The target is the mRNA interferase MazF from Burkholderiaceae.

Target sequence: MKDGIPDAGDVVRLHVGPSRGNEQDGYRAVLVISDIVMNDITGRFTGLPITSKIRGWETEVPITSLKRPGVALVDQLRSWSHVHRELAFRGETVTKEELDAAKYAIRAFLQL

Starting minibinder, 65 residues: MRSFDELIALAQAAIAIMEGSIGDFPPSAPNSLRRMIEELERFSGEPEARELKRRLEEQLRRLEQ

All structures and effects on binding described here are computed predictions, not laboratory measurements.

The first design carries A14F, in helix 1 of the binder, and is predicted to bind worse than the starting sequence. Ala14 only grazes the target's Val37, Met38 and Ile41, and with phenylalanine there the binder has no reliable placement. These hydrophobic neighbours may leave too little room for a ring. The starting design remains the parent sequence.

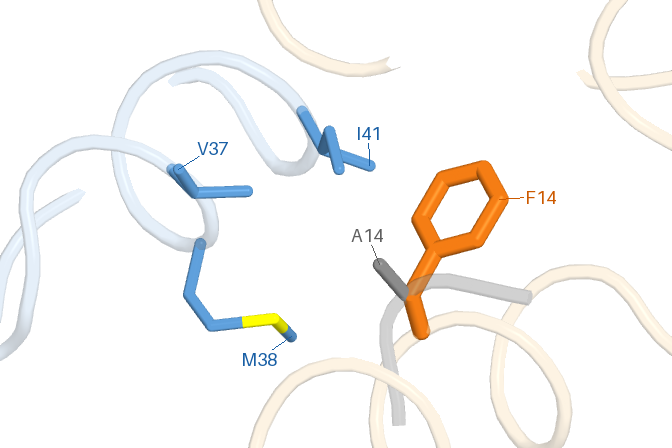
A14F beside the target's Val37, Met38 and Ile41, with the old side chain in gray, the new one in orange and target residues in blue. Here and below, any dashes link polar atoms that lie close in one sampled model; the text goes by what most predictions agree on, which may be fewer bonds.

R35Y, in binder helix 2, scores about level with the parent sequence. Arg35 holds a positive charge close to the target's Lys2, and tyrosine replaces that pairing with a hydrogen bond to the lysine. The chemistry looks more suitable but brings no clear gain, so the mutation is not kept.

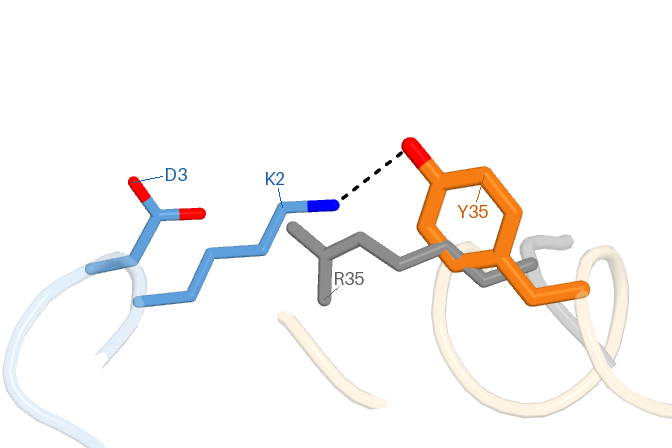
R35Y with the target's Lys2 and Asp3.

With L10K in helix 1, predicted binding becomes far worse. Leu10 rests against the target's Asp35 and Met38, whereas the lysine design yields no trustworthy complex. Lysine could in principle pair with the aspartate, but the result suggests that nonpolar packing is what matters here. Leu10 stays.

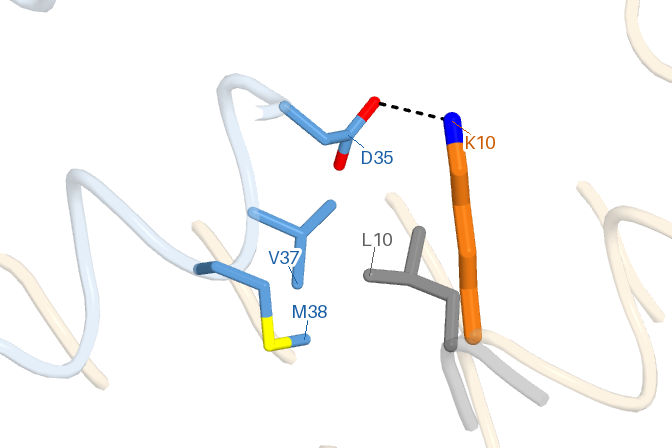
L10K near Asp35, Val37 and Met38 of the target.

R35D reverses a charge in helix 2 and leaves predicted binding essentially unchanged. The binder's new aspartate forms a salt bridge with the target's Lys2, where arginine had set like charges together. Meanwhile, the backbone hydrogen bond from binder Ala29 to target Asp40 disappears. The gain and loss may cancel, or the salt bridge may simply be worth little. Arg35 is retained.

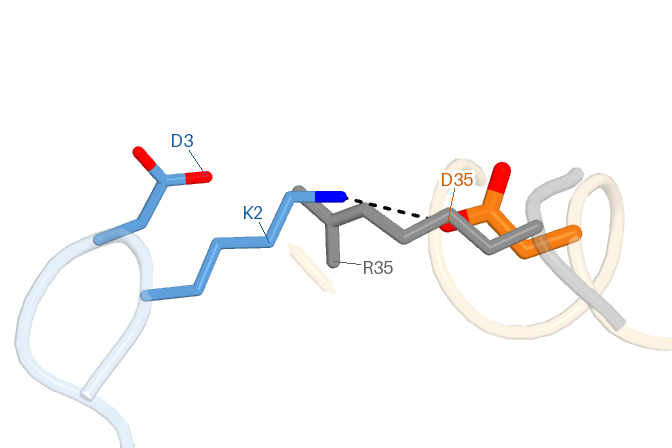
The binder's R35D mutation alongside target residues Lys2 and Asp3.

The next design, F25L in the loop between the binder's helices, scores about the same as the parent sequence. Phenylalanine and leucine both lie against the target's Ile41, so this hydrophobic contact does not appear to need an aromatic ring. The mutation is set aside.

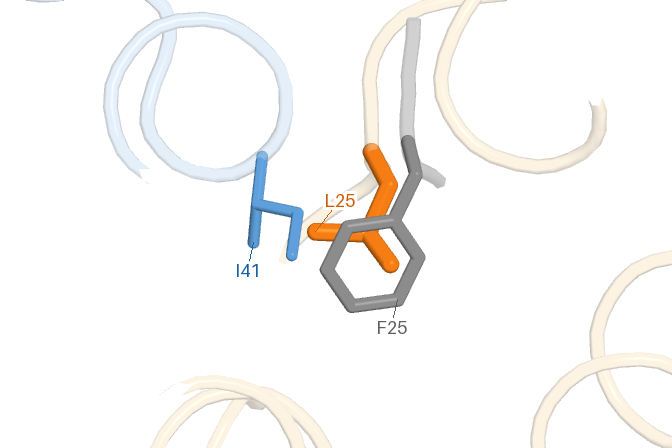
F25L next to the target's Ile41.

I17T, in helix 1, makes no appreciable difference to predicted binding. Ile17 touches the target's Met38 and Ile41, while the smaller, more polar threonine reaches only Ile41. Contact with Met38 from this position therefore seems dispensable. The parent sequence keeps isoleucine.

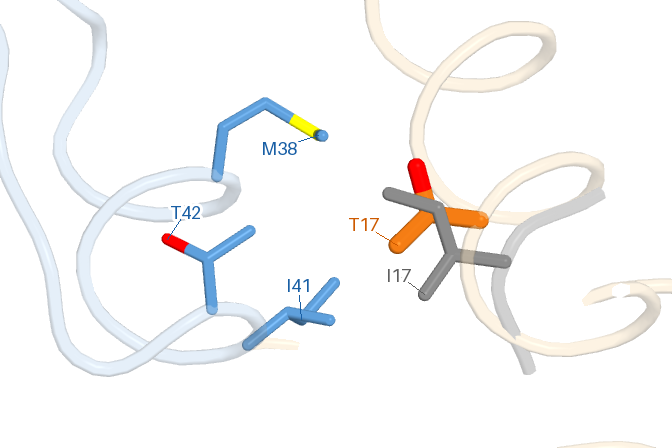
I17T with Met38, Ile41 and Thr42 of the target.

S32F, in helix 2, scores on a par with the parent sequence. Ser32 sits against the target's Asp40 and hydrogen bonds to it. Phenylalanine gives up that bond but spreads across the target's Ile5, Ile36, Val37 and Asp40. The added packing plausibly makes up for the lost polar interaction without exceeding it, and the mutation is not carried forward.

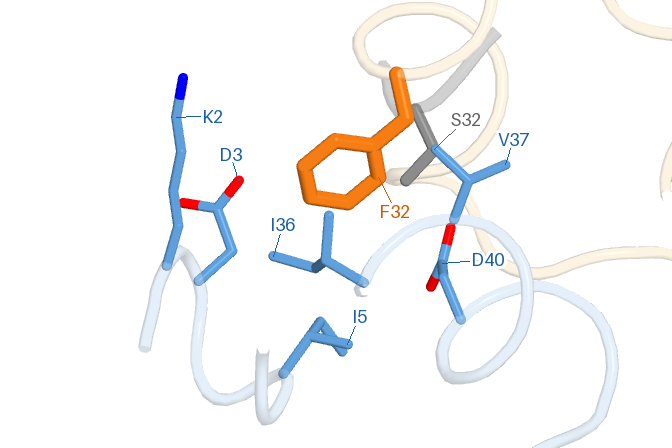
S32F among the target's Lys2, Asp3, Ile5, Ile36, Val37 and Asp40.

The design with R35T in helix 2 is predicted to bind about as well as the parent sequence, which stays as it is. Threonine removes the positive charge near the target's Lys2 and makes no lasting contact of its own. Like charges, a hydrogen bond, a salt bridge and no contact all give similar results, suggesting that binder position 35 contributes little.

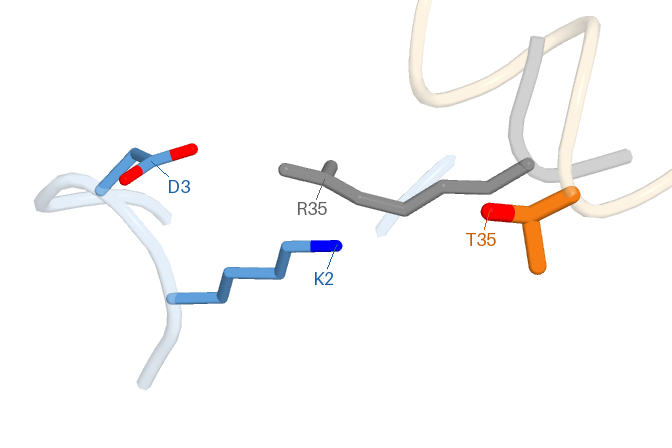
R35T shown with Lys2 and Asp3 of the target.

L10R, in helix 1, scores far below the parent sequence and is dropped. Leucine's fit against the target's Asp35 and Met38 gives way to a binder that cannot be placed with confidence. Arginine fares as lysine does, which supports the idea that a long, positively charged side chain cannot replace leucine's packing, even beside an aspartate.

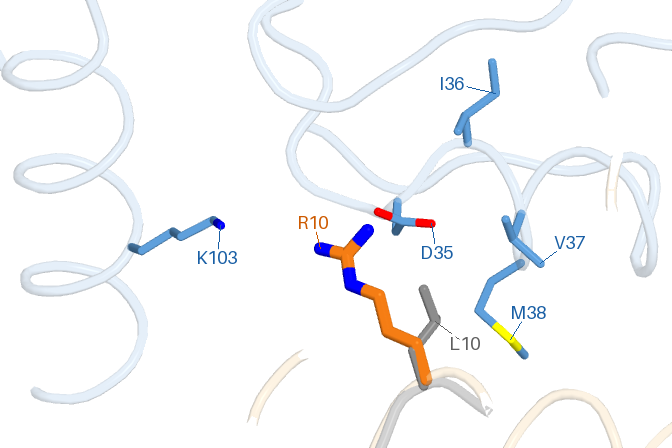
L10R overlaid on the parent sequence's pose, with the target's Asp35, Ile36, Val37, Met38 and Lys103.

S28I, early in helix 2, is predicted to bind worse than the parent sequence. Ser28 hydrogen bonds to the target's Asp40, and the isoleucine design has no well-defined bound arrangement. Losing the hydroxyl, adding branched nonpolar bulk beside a carboxylate, or both could be responsible. Serine is kept.

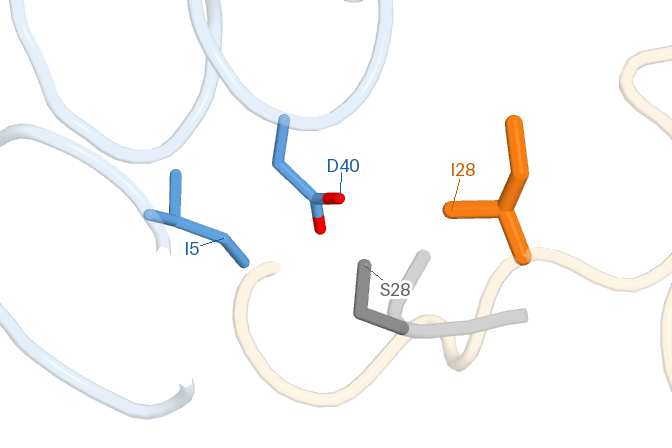
S28I superimposed on the parent sequence's pose, near the target's Ile5 and Asp40.

Placing S32K in helix 2 makes predicted binding far worse. Serine's hydrogen bond to the target's Asp40 is not replaced by any dependable salt bridge, as the whole placement becomes uncertain. Phenylalanine is tolerated here, so neither size nor the lost bond alone explains the result. The positive charge is a likelier cause, perhaps because it would lie near the target's hydrophobic Ile5 and Val37, or near its Lys2. Ser32 remains.

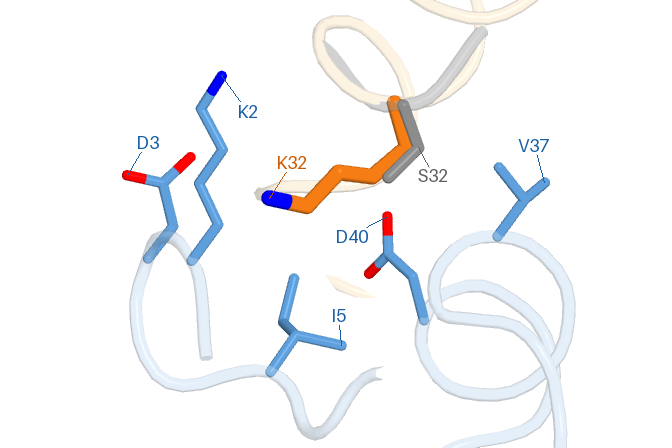
S32K laid onto the parent sequence's pose, with target residues Lys2, Asp3, Ile5, Val37 and Asp40.

E41D, further along binder helix 2, scores much like the parent sequence. Neither glutamate nor aspartate makes a persistent contact with the target, and shortening the side chain while keeping its charge presumably leaves the interface alone. The mutation is not adopted.

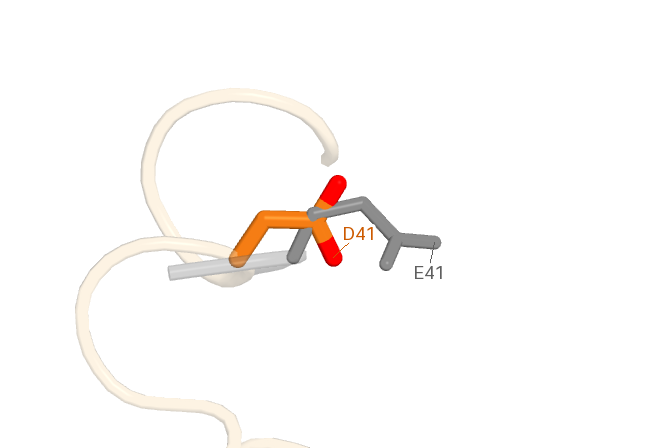
The binder's E41D mutation, with no target residue close enough to draw.

A29V, in helix 2, is predicted to bind better than the parent sequence. Ala29 meets the target through a backbone hydrogen bond to Asp40, whereas valine presses against both Asp40 and Ile41. Its extra methyl groups probably fill space beside the target's isoleucine that alanine leaves open. This design becomes the parent sequence.

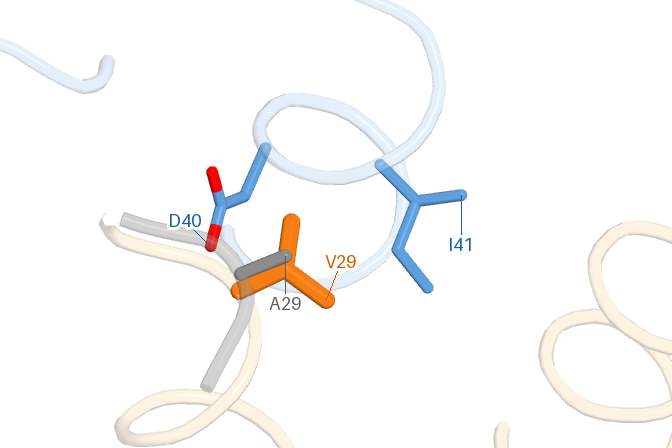
A29V beside Asp40 and Ile41 of the target.

Adding I17Y in helix 1 gives a design that scores above the parent sequence. Tyrosine keeps isoleucine's contacts with the target's Met38 and Ile41 and extends to Thr42, although binder Leu10 loses its contact with Met38. Since the smaller threonine is neutral here, the gain may come from tyrosine's longer reach across the target helix. The parent sequence now carries A29V and I17Y.

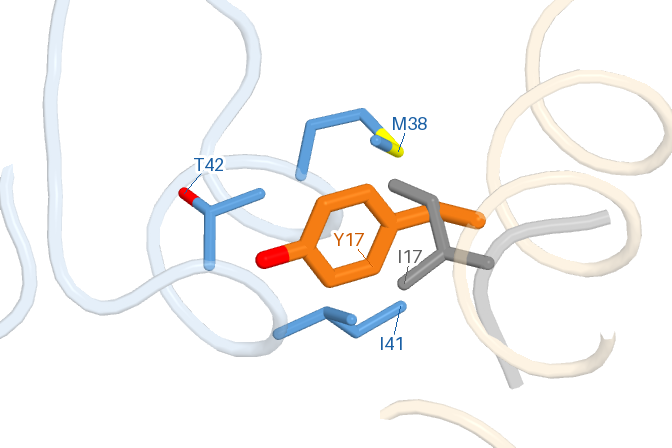
I17Y with the target's Met38, Ile41 and Thr42.

L33P, within helix 2, falls far below the parent sequence in predicted binding and is discarded. Leu33 only brushes the target's Ile41, yet the proline design has no credible docked position. So light a contact hardly explains the loss. Proline lacks the backbone amide hydrogen that a helix uses, and it probably distorts the segment presenting binder residues Ser28, Val29, Ser32 and Met36.

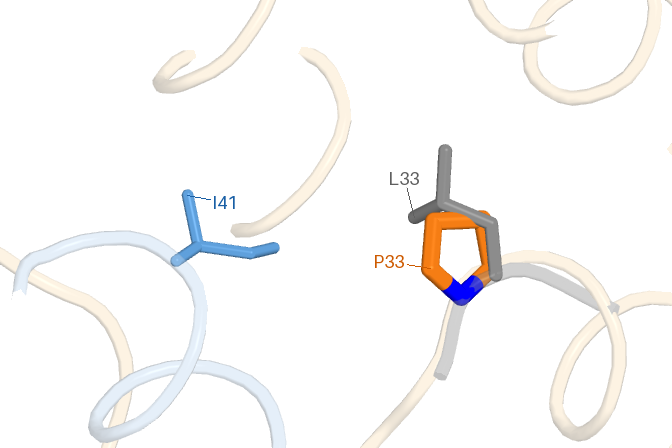
L33P overlaid on the parent sequence's pose, beside the target's Ile41.

F25Y, in the binder's loop, is about even with the parent sequence in predicted binding. Either ring leans on the target's Ile41, and the added hydroxyl picks up no new contact. Together with F25L, this suggests that several bulky side chains serve equally well. Phe25 is retained.

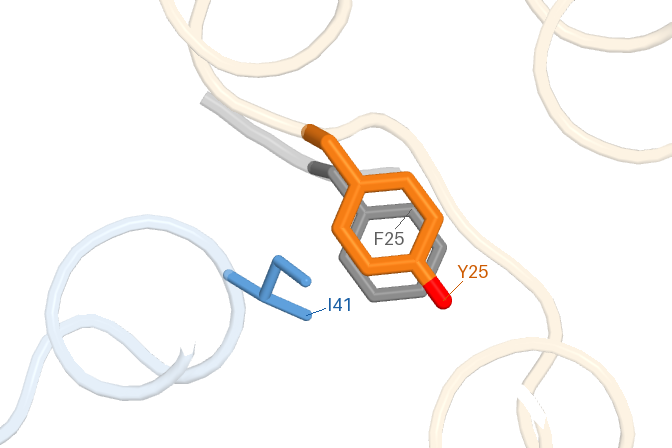
F25Y next to Ile41 of the target.

P26L, at the neighbouring loop position, scores above the parent sequence. Pro26 makes only glancing contact with the target's Asp40 and Ile41, while leucine settles against Val83 in a target loop. Binder Tyr17 no longer lies against the target's Met38. The new hydrophobic contact probably accounts for the gain, though removing proline may also let the binder's loop adjust. The mutation is kept.

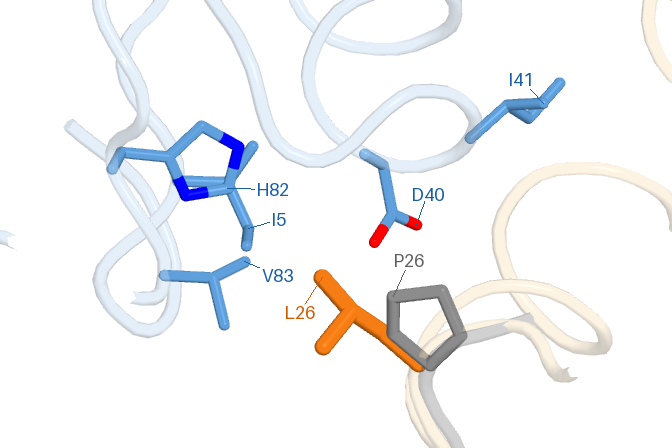
P26L with the target's Ile5, Asp40, Ile41, His82 and Val83.

The best design overall combines A29V, I17Y and P26L. It is predicted to bind far better than the starting sequence, and its interface is modelled with confidence.

Final sequence: MRSFDELIALAQAAIAYMEGSIGDFLPSVPNSLRRMIEELERFSGEPEARELKRRLEEQLRRLEQ

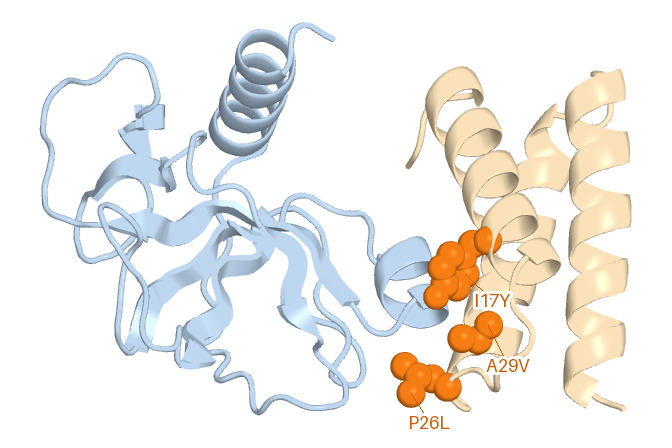
The whole final complex, with the target in pale blue, the binder in pale orange and side chains that differ from the start as orange spheres.

The predictions favor a binder that covers the target's helical Val37, Met38 and Ile41 with hydrophobic side chains while offering hydrogen bonds to Asp40. In the final design, binder Leu10 lies against target Asp35 and Val37, Ala13 against Met38, and Met36 against Val37. The binder's Tyr17, Met18, Phe25 and Val29 gather around the target's Ile41. Binder Ser28 and Ser32 hydrogen bond to target Asp40, and binder Arg2 forms a salt bridge with target Asp35. The roles of Arg2, Ala13, Met18 and Met36 rest on modelled contacts alone, since no mutation tests them.

The predicted gains go with wider packing: a compact branched valine at binder position 29, a tyrosine at 17 that reaches the target's Thr42, and a leucine at 26 that reaches its Val83. Among the residues tried, binder position 10 does best with leucine, 14 with the small alanine and 28 with serine. Position 25 accepts phenylalanine, leucine or tyrosine, and position 32 accepts serine or phenylalanine. Adjusting the interaction between binder position 35 and the target's Lys2 brings no clear benefit.

The predictions argue most strongly against positive charge at binder positions 10 and 32, despite the nearby target aspartates, and against proline at 33 within helix 2. They also disfavor a large ring at 14 and a branched hydrophobic side chain at 28.